Nanobody variants against an Acinetobacter DUF3144 protein

An arginine projected from a helix of the target, a DUF3144 domain-containing protein from Acinetobacter, setting a positive charge among small and hydrophobic side chains. A nanobody was varied against this helix and the adjoining loop. All structures, and all gains and losses in binding, were computational estimates rather than measurements.

Target sequence: MNTSNSHSKTDQFDQTILNRLLAEDFGQPQLSDLAFYKLRAAAQIGNAISAMRNATNQHDFTQALNQADAFITAALDYEFIDLSEKAVWLEEMAAVVRIQTIGESA

Starting nanobody: QVQLVESGGGLVQPGGRLRLSCAASGFTFPILLMQWYRQSPGTERELVAAIAGQTDKSDYGDSVKGRFTISRDNAKTTVYLEMNSLKPEDTATYYCSAEANNKYYWGRGTQVTVSS

Predicted starting complex, target first:
Amino acid sequence: MNTSNSHSKTDQFDQTILNRLLAEDFGQPQLSDLAFYKLRAAAQIGNAISAMRNATNQHDFTQALNQADAFITAALDYEFIDLSEKAVWLEEMAAVVRIQTIGESA
Amino acid sequence: QVQLVESGGGLVQPGGRLRLSCAASGFTFPILLMQWYRQSPGTERELVAAIAGQTDKSDYGDSVKGRFTISRDNAKTTVYLEMNSLKPEDTATYYCSAEANNKYYWGRGTQVTVSS
Repeated sequence: MNTSNSHSKTDQFDQTILNRLLAEDFGQPQLSDLAFYKLRAAAQIGNAISAMRNATNQHDFTQALNQADAFITAALDYEFIDLSEKAVWLEEMAAVVRIQTIGESA
Repeated sequence: QVQLVESGGGLVQPGGRLRLSCAASGFTFPILLMQWYRQSPGTERELVAAIAGQTDKSDYGDSVKGRFTISRDNAKTTVYLEMNSLKPEDTATYYCSAEANNKYYWGRGTQVTVSS
């Protein structure tokens, strides 16, 4: 977490990612803290990649790609995923990029 | 008009099996997690299983690991709980829940009774 600068738009984006990744239970029973955060990290990454697949324009695609990358980076920093899991997520993202950008690069 | 509707509960003998279903409708925003909770009279609500909305990642409460399986259909609008090797202590009202749009949504529950 960046404690030295929280006022820029980039810092607001990063804080939003962290808030979504680290969100506390709303008073509902949960799995163990670690298992919960790992599952939640996978869910956030998966949703962002699904948004990449479902995007119908370049803006929405780029936004979803940036969110997926940010969730993966933050999840690794908090040790909710390891380097092997990061590589698998990046391969899944690359596959989506190939499908979505091949027609656009022409 | 978000709606979660559980079905598949009933009376079953110990060692039996049941399959619960939860049909989700009216969600205009991505679902982060779908979950099954249970509660019996005099106890606190217990998380049974959870599955990510867009990936097959799932996890289980310790008391049901190896006996229960959470899954969803190809359209990702229905979530299932396959319950095997049922025990009297599994008797409870089972609730479907969705975490989405920074909120929790709840179904009305379906009763599962495991008794001789």

Numbering ran sequentially along each chain, without an antibody scheme. In the starting model, the binder's Glu99 formed a salt bridge with that arginine, Arg40. CDR1 and CDR2 lay along the helix, while framework residues Tyr37, Leu47 and Trp106 met the target loop from Gln28 to Leu31. Each variant was compared with the parent sequence, the best design at the time.

With P30L/Y104F, the binder was expected to bind more tightly. Pro30 in CDR1 had only grazed target Asn47, whereas Leu30 packed against both Asn47 and Ser50. In CDR3, Tyr104 had rested on target Phe26 and Gln28, but Phe104 made no consistent contact in this model. The longer reach of leucine seemed the likelier source of the gain, though neither substitution was tried alone. Both entered the parent sequence.

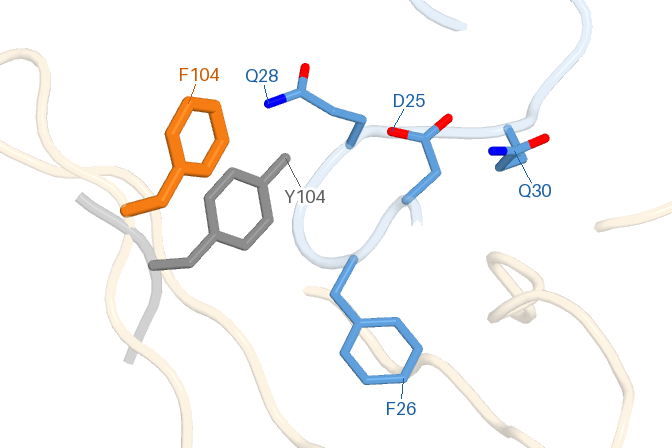
Y104F near target Phe26 and Gln28, with the old side chain gray, the new one orange and target residues blue. These views use one predicted model apiece and draw its polar contacts as dashes; the discussion ignores those that don't recur across predictions.

Versus the parent sequence, A52F/Q54K was predicted to bind far worse. In CDR2, Ala52 had sat against target Ala43, and Gln54 had lain along target Gly46, Asn47 and Ser50, hydrogen bonding to the serine. The variant could not be placed reliably on the target. A phenyl ring may have crowded the close alanine pairing, and lysine could not accept hydrogen bonds as an amide does.

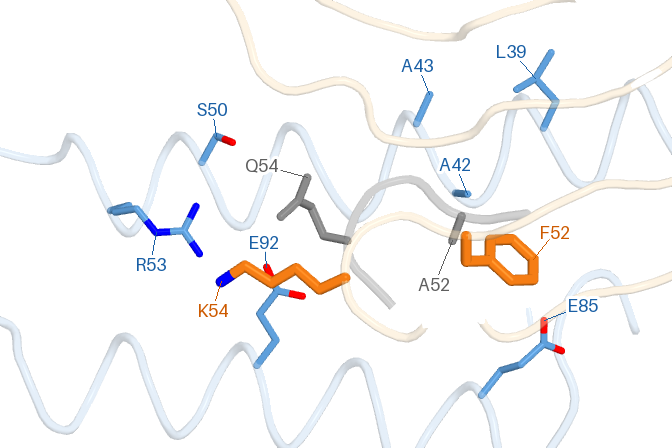
A52F/Q54K with target Leu39, Ala42, Ala43 and Ser50.

For binding the target, L30I/L33F presumably made the binder much inferior to the parent sequence. Leu33 in CDR1 had packed against target Phe36 and Leu39, and Leu30 against Asn47 and Ser50. No dependable complex emerged. Both replacements were hydrophobic, which suggested that shape mattered at one position or both.

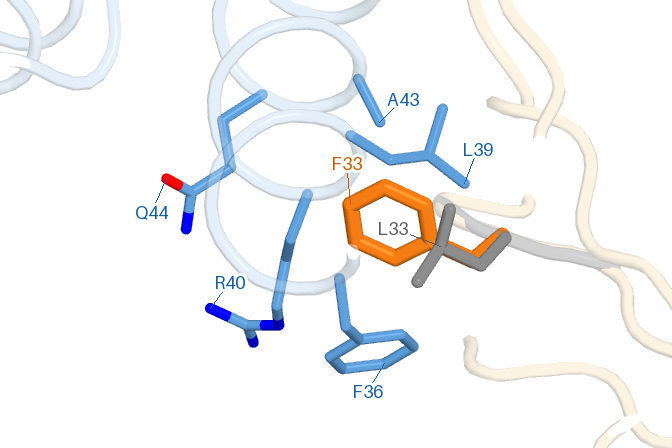
L33F, laid onto the earlier pose, with target Phe36, Leu39 and Arg40.

When L33I/E99Q was made, binding was predicted to be far poorer, and the binder's position became uncertain. Glutamine kept the size of Glu99 but lacked the charge for its salt bridge with target Arg40. Isoleucine also moved the branch point of the side chain that had fitted against target Phe36 and Leu39, so the charge alone could not be blamed.

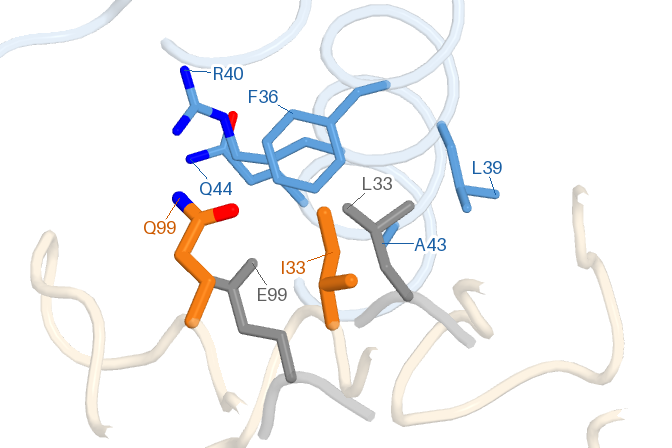
L33I/E99Q with target Phe36, Leu39 and Arg40.

Had K57T/E99L been made, binding would probably have been severely compromised. The model settled on no clear arrangement. Lys57 in CDR2 had leaned on target Ala42, which the short threonine might not reach, and leucine offered target Arg40 no countercharge. Two different neutral replacements for Glu99 had now accompanied large losses, consistent with an important salt bridge.

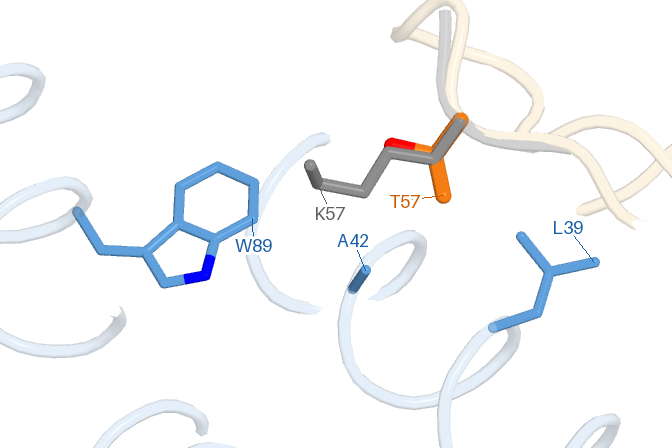
K57T, laid onto the earlier pose, with target Leu39, Ala42 and Trp89.

With L30G/L32N, the binder was expected to bind much less tightly. The two CDR1 leucines had covered successive turns of the target helix, Leu32 at Ala43 and Gln44 and Leu30 at Asn47 and Ser50. No trustworthy binding mode remained. Glycine removed one side chain and asparagine made the other polar, probably leaving too little nonpolar surface to bury.

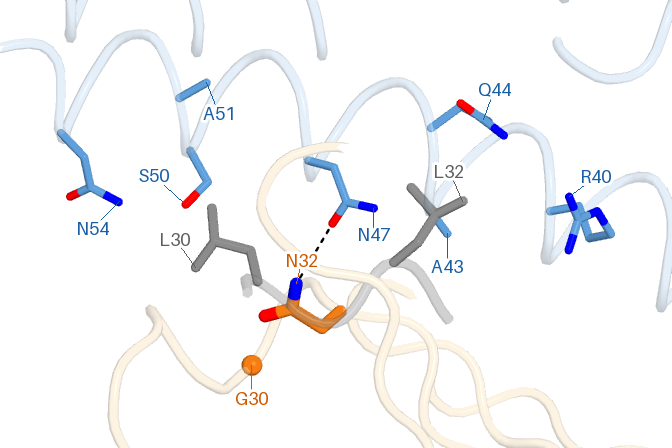
L30G/L32N with target Ala43, Gln44, Asn47 and Ser50.

Against the parent sequence, L32N/A52F was predicted to bind far worse, without a well-defined complex. Leu32 and Ala52 had both touched target Ala43, so its methyl group may have faced a polar amide on one side and an oversized ring on the other. Each substitution had appeared before, but only in a pair, and their effects stayed entangled.

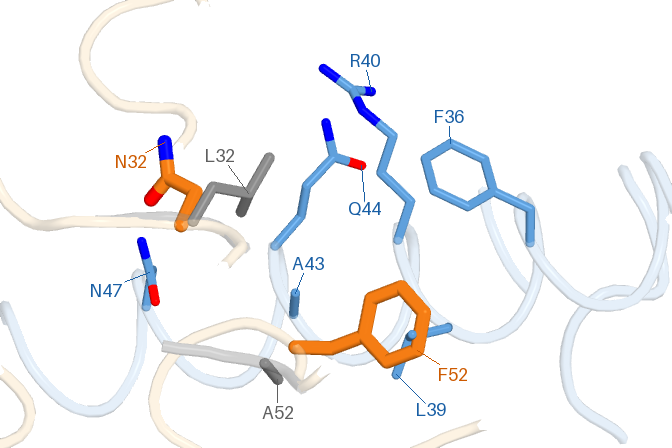
L32N/A52F, laid onto the earlier pose, with target Ala43 and Gln44.

L32E/A52D presumably left the binder far inferior to the parent sequence, and it could not be positioned with confidence. Two carboxylates replaced the nonpolar side chains around target Ala43. Burying charge against a methyl group costs hydration, and the nearby target Arg40, already paired with Glu99, apparently did not compensate.

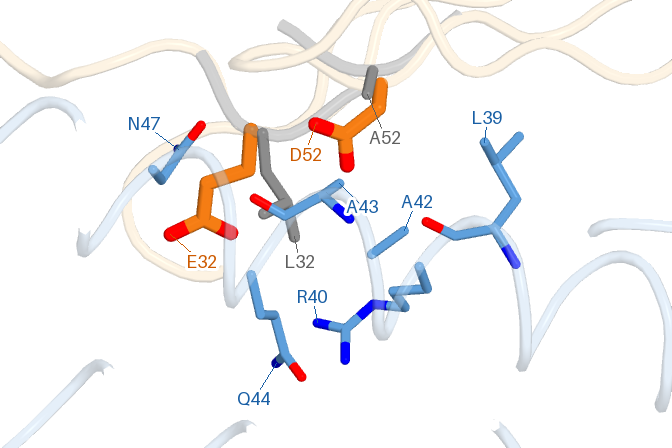
L32E/A52D, laid onto the earlier pose, with target Arg40, Ala43 and Gln44.

When Q54D/S58T was made, predicted binding was much poorer and the docking was unresolved. Ser58 in CDR2 had only brushed target Leu39, so more suspicion fell on replacing Gln54, with its hydrogen bond to target Ser50. Aspartate was shorter, charged and unable to donate a hydrogen bond, perhaps a poor match for that neutral stretch of helix.

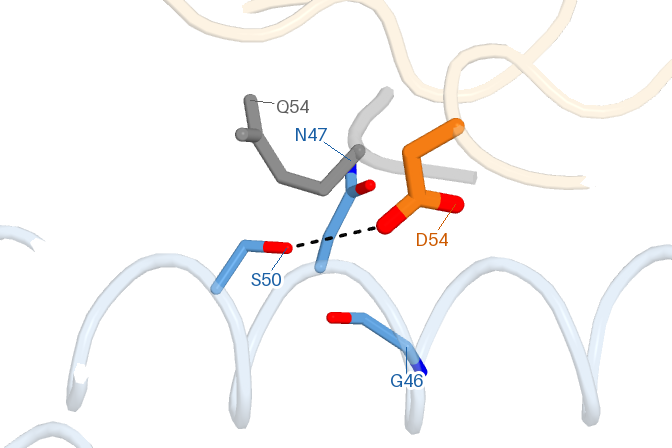
Q54D with target Gly46, Asn47 and Ser50.

Had L32Q/S58D been made, binding would probably have been greatly weakened. Here the contacts could be followed. Gln32 hydrogen bonded to target Gln44 and touched Asn47, but gave up the leucine's packing on Ala43. Target Asn47 also lost its contact with Leu30 and its hydrogen bond to the backbone of the binder's Ile31. Asp58, like the serine, scarcely reached target Leu39. The new polar contact thus seemed to come at the cost of unseating CDR1.

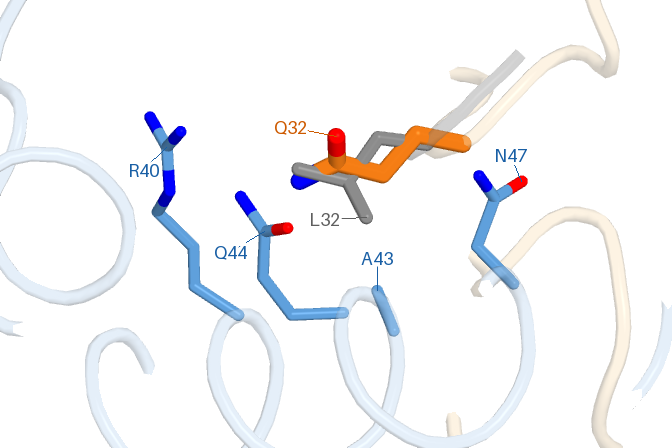
L32Q with target Ala43, Gln44 and Asn47.

With L30Y/A52W, the binder was expected to bind far less tightly, and no credible complex was found. Large aromatics replaced the leucine against target Asn47 and Ser50 and the alanine against target Ala43. The helix probably offered no pocket for such rings, especially at the close approach of position 52.

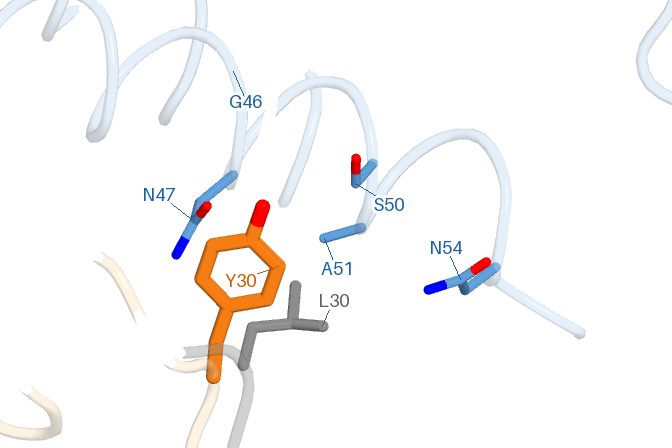
L30Y, laid onto the earlier pose, with target Asn47, Ser50 and Asn54.

Relative to the parent sequence, Q54L/K57Y was predicted to bind much worse, with the binder's placement in doubt. Leucine could not reproduce the hydrogen bond from Gln54 to target Ser50, and tyrosine put a rigid ring where flexible Lys57 had met target Ala42. Either could have outweighed the added hydrophobic surface.

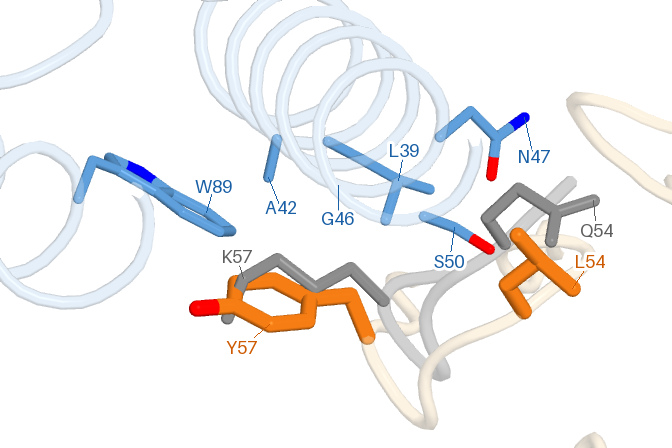
Q54L/K57Y with target Ala42, Gly46, Asn47 and Ser50.

For binding the target, T55S/N102D presumably made the binder superior to the parent sequence. Asn102 in CDR3 had no regular partner, whereas Asp102 formed a salt bridge with target Arg20. In CDR2, Ser55 relinquished only the faint contacts of Thr55 with target Ala42, Gly46 and Trp89. The new charge pair, added without changing a well-packed residue, was the more plausible cause. Both substitutions were carried forward.

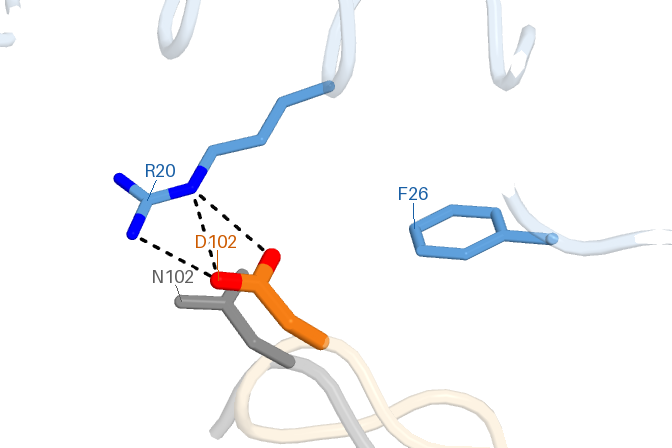
N102D with target Arg20 and Phe26, the old binder laid onto the new pose.

When I31V/Q54N was made, binding was predicted to be better. Val31 kept the hydrogen bond to target Asn47, which used the binder's backbone. Gln54 had only skimmed target Asn47 and Ser50 in the updated parent model, whereas Asn54 hydrogen bonded to Asn47 and the backbone of target Ala43. Framework Arg45 also gained a hydrogen bond to target Gln28. A short, neutral amide appeared to fit where lysine, aspartate and leucine had not, although Val31 may have contributed. This variant became the parent sequence.

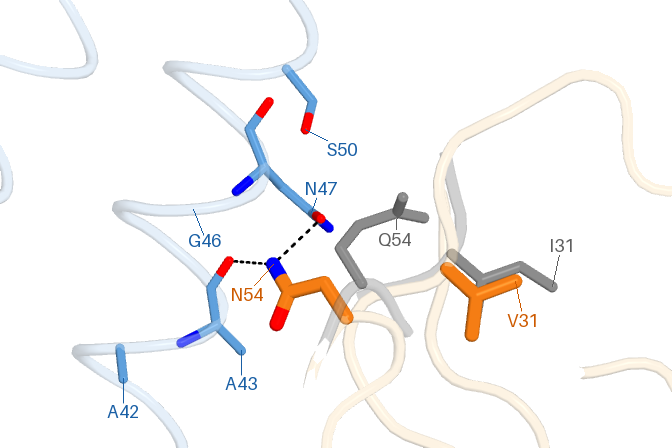
I31V/Q54N with target Ala43, Gly46, Asn47 and Ser50.

Had V31S/K57E been made, binding would probably have been badly compromised, and the model gave no reliable orientation. Serine could in principle keep the backbone bond to target Asn47, but might have supported CDR1 less well than valine. Glutamate shortened the hydrocarbon stem that Lys57 had laid across target Leu39 and Ala42, and reversed its charge.

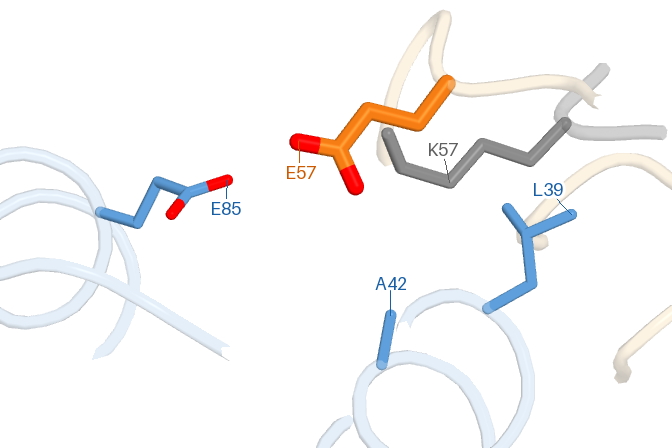
K57E with target Leu39, Ala42 and Glu85.

With A52L/F104Y, the binder was expected to bind much less tightly, and its pose was indeterminate. Phe104 had by now settled on target Phe26 and Gln28, where tyrosine had also sat in the starting design. Suspicion therefore fell more on leucine, which may have overfilled the space where Ala52 lightly touched target Leu39 and Ala43.

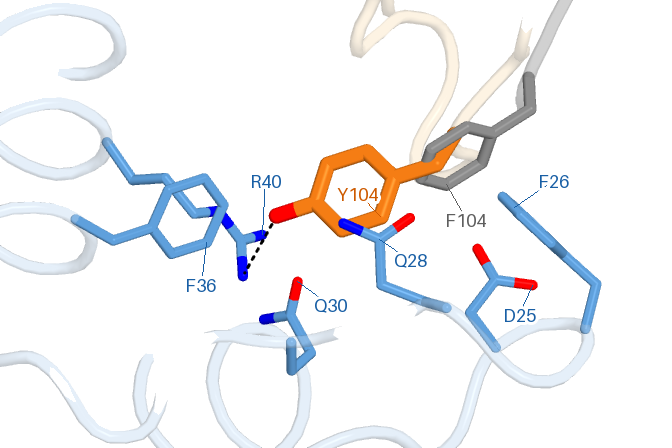
F104Y with target Asp25, Phe26 and Gln28.

Compared with the parent sequence, L32I/A52G was predicted to bind far worse, with no convincing complex. Isoleucine reshaped the side chain lying on target Ala43 and Gln44, and glycine removed a lightly contacting methyl group and perhaps loosened CDR2. The contacts did not readily explain so large a loss from such modest changes.

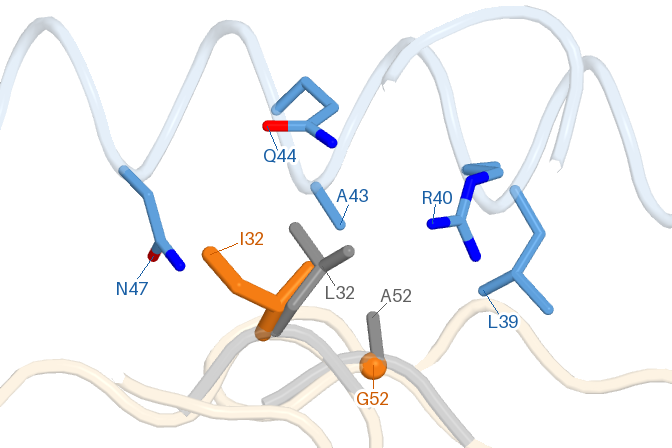
L32I/A52G, laid onto the earlier pose, with target Leu39, Ala43 and Gln44.

The best design carried P30L/I31V/Q54N/T55S/N102D/Y104F. It was predicted to bind far better than the starting nanobody, through a confidently modelled interface.

Final nanobody: QVQLVESGGGLVQPGGRLRLSCAASGFTFLVLLMQWYRQSPGTERELVAAIAGNSDKSDYGDSVKGRFTISRDNAKTTVYLEMNSLKPEDTATYYCSAEANDKFYWGRGTQVTVSS

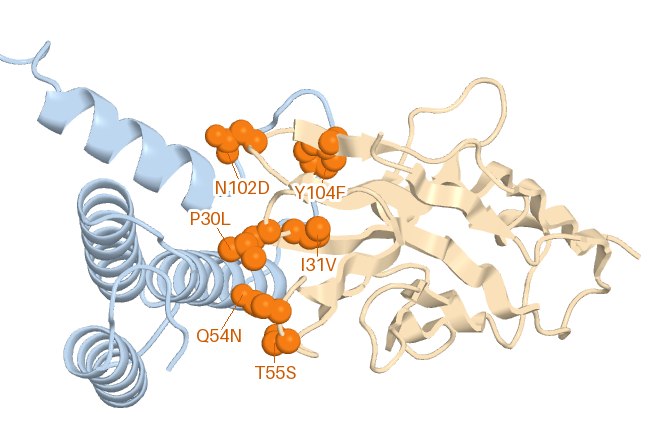
The final complex, with the target pale blue, the binder pale orange and side chains that differ from the start as orange spheres.

The predictions favored a binder that followed the target helix with three leucines: Leu33 on target Phe36 and Leu39, Leu32 on Ala43 and Gln44, and Leu30 on Asn47 and Ser50. Target Asn47 took hydrogen bonds from the backbone at binder position 31 and from a short amide at 54. Alanine suited position 52, and lysine at 57 lay across target Leu39 and Ala42. Acidic residues at 99 and 102 answered target Arg40 and Arg20. The target loop from Phe26 to Leu31 was held by the binder's Phe104 and framework Tyr37, Arg45, Leu47 and Trp106. Binder Lys65 paired with target Asp33, while binder Asp59 packed on target Leu31, Ala35 and Phe36 despite the nearby like charge of Asp33.

The predictions disfavored bulk, charge or glycine at binder position 52, polar or reshaped replacements for the three leucines, charged or hydrophobic residues at 54, replacement of Lys57, and loss of the charge at 99. Because substitutions came in pairs, each of these preferences remained an inference.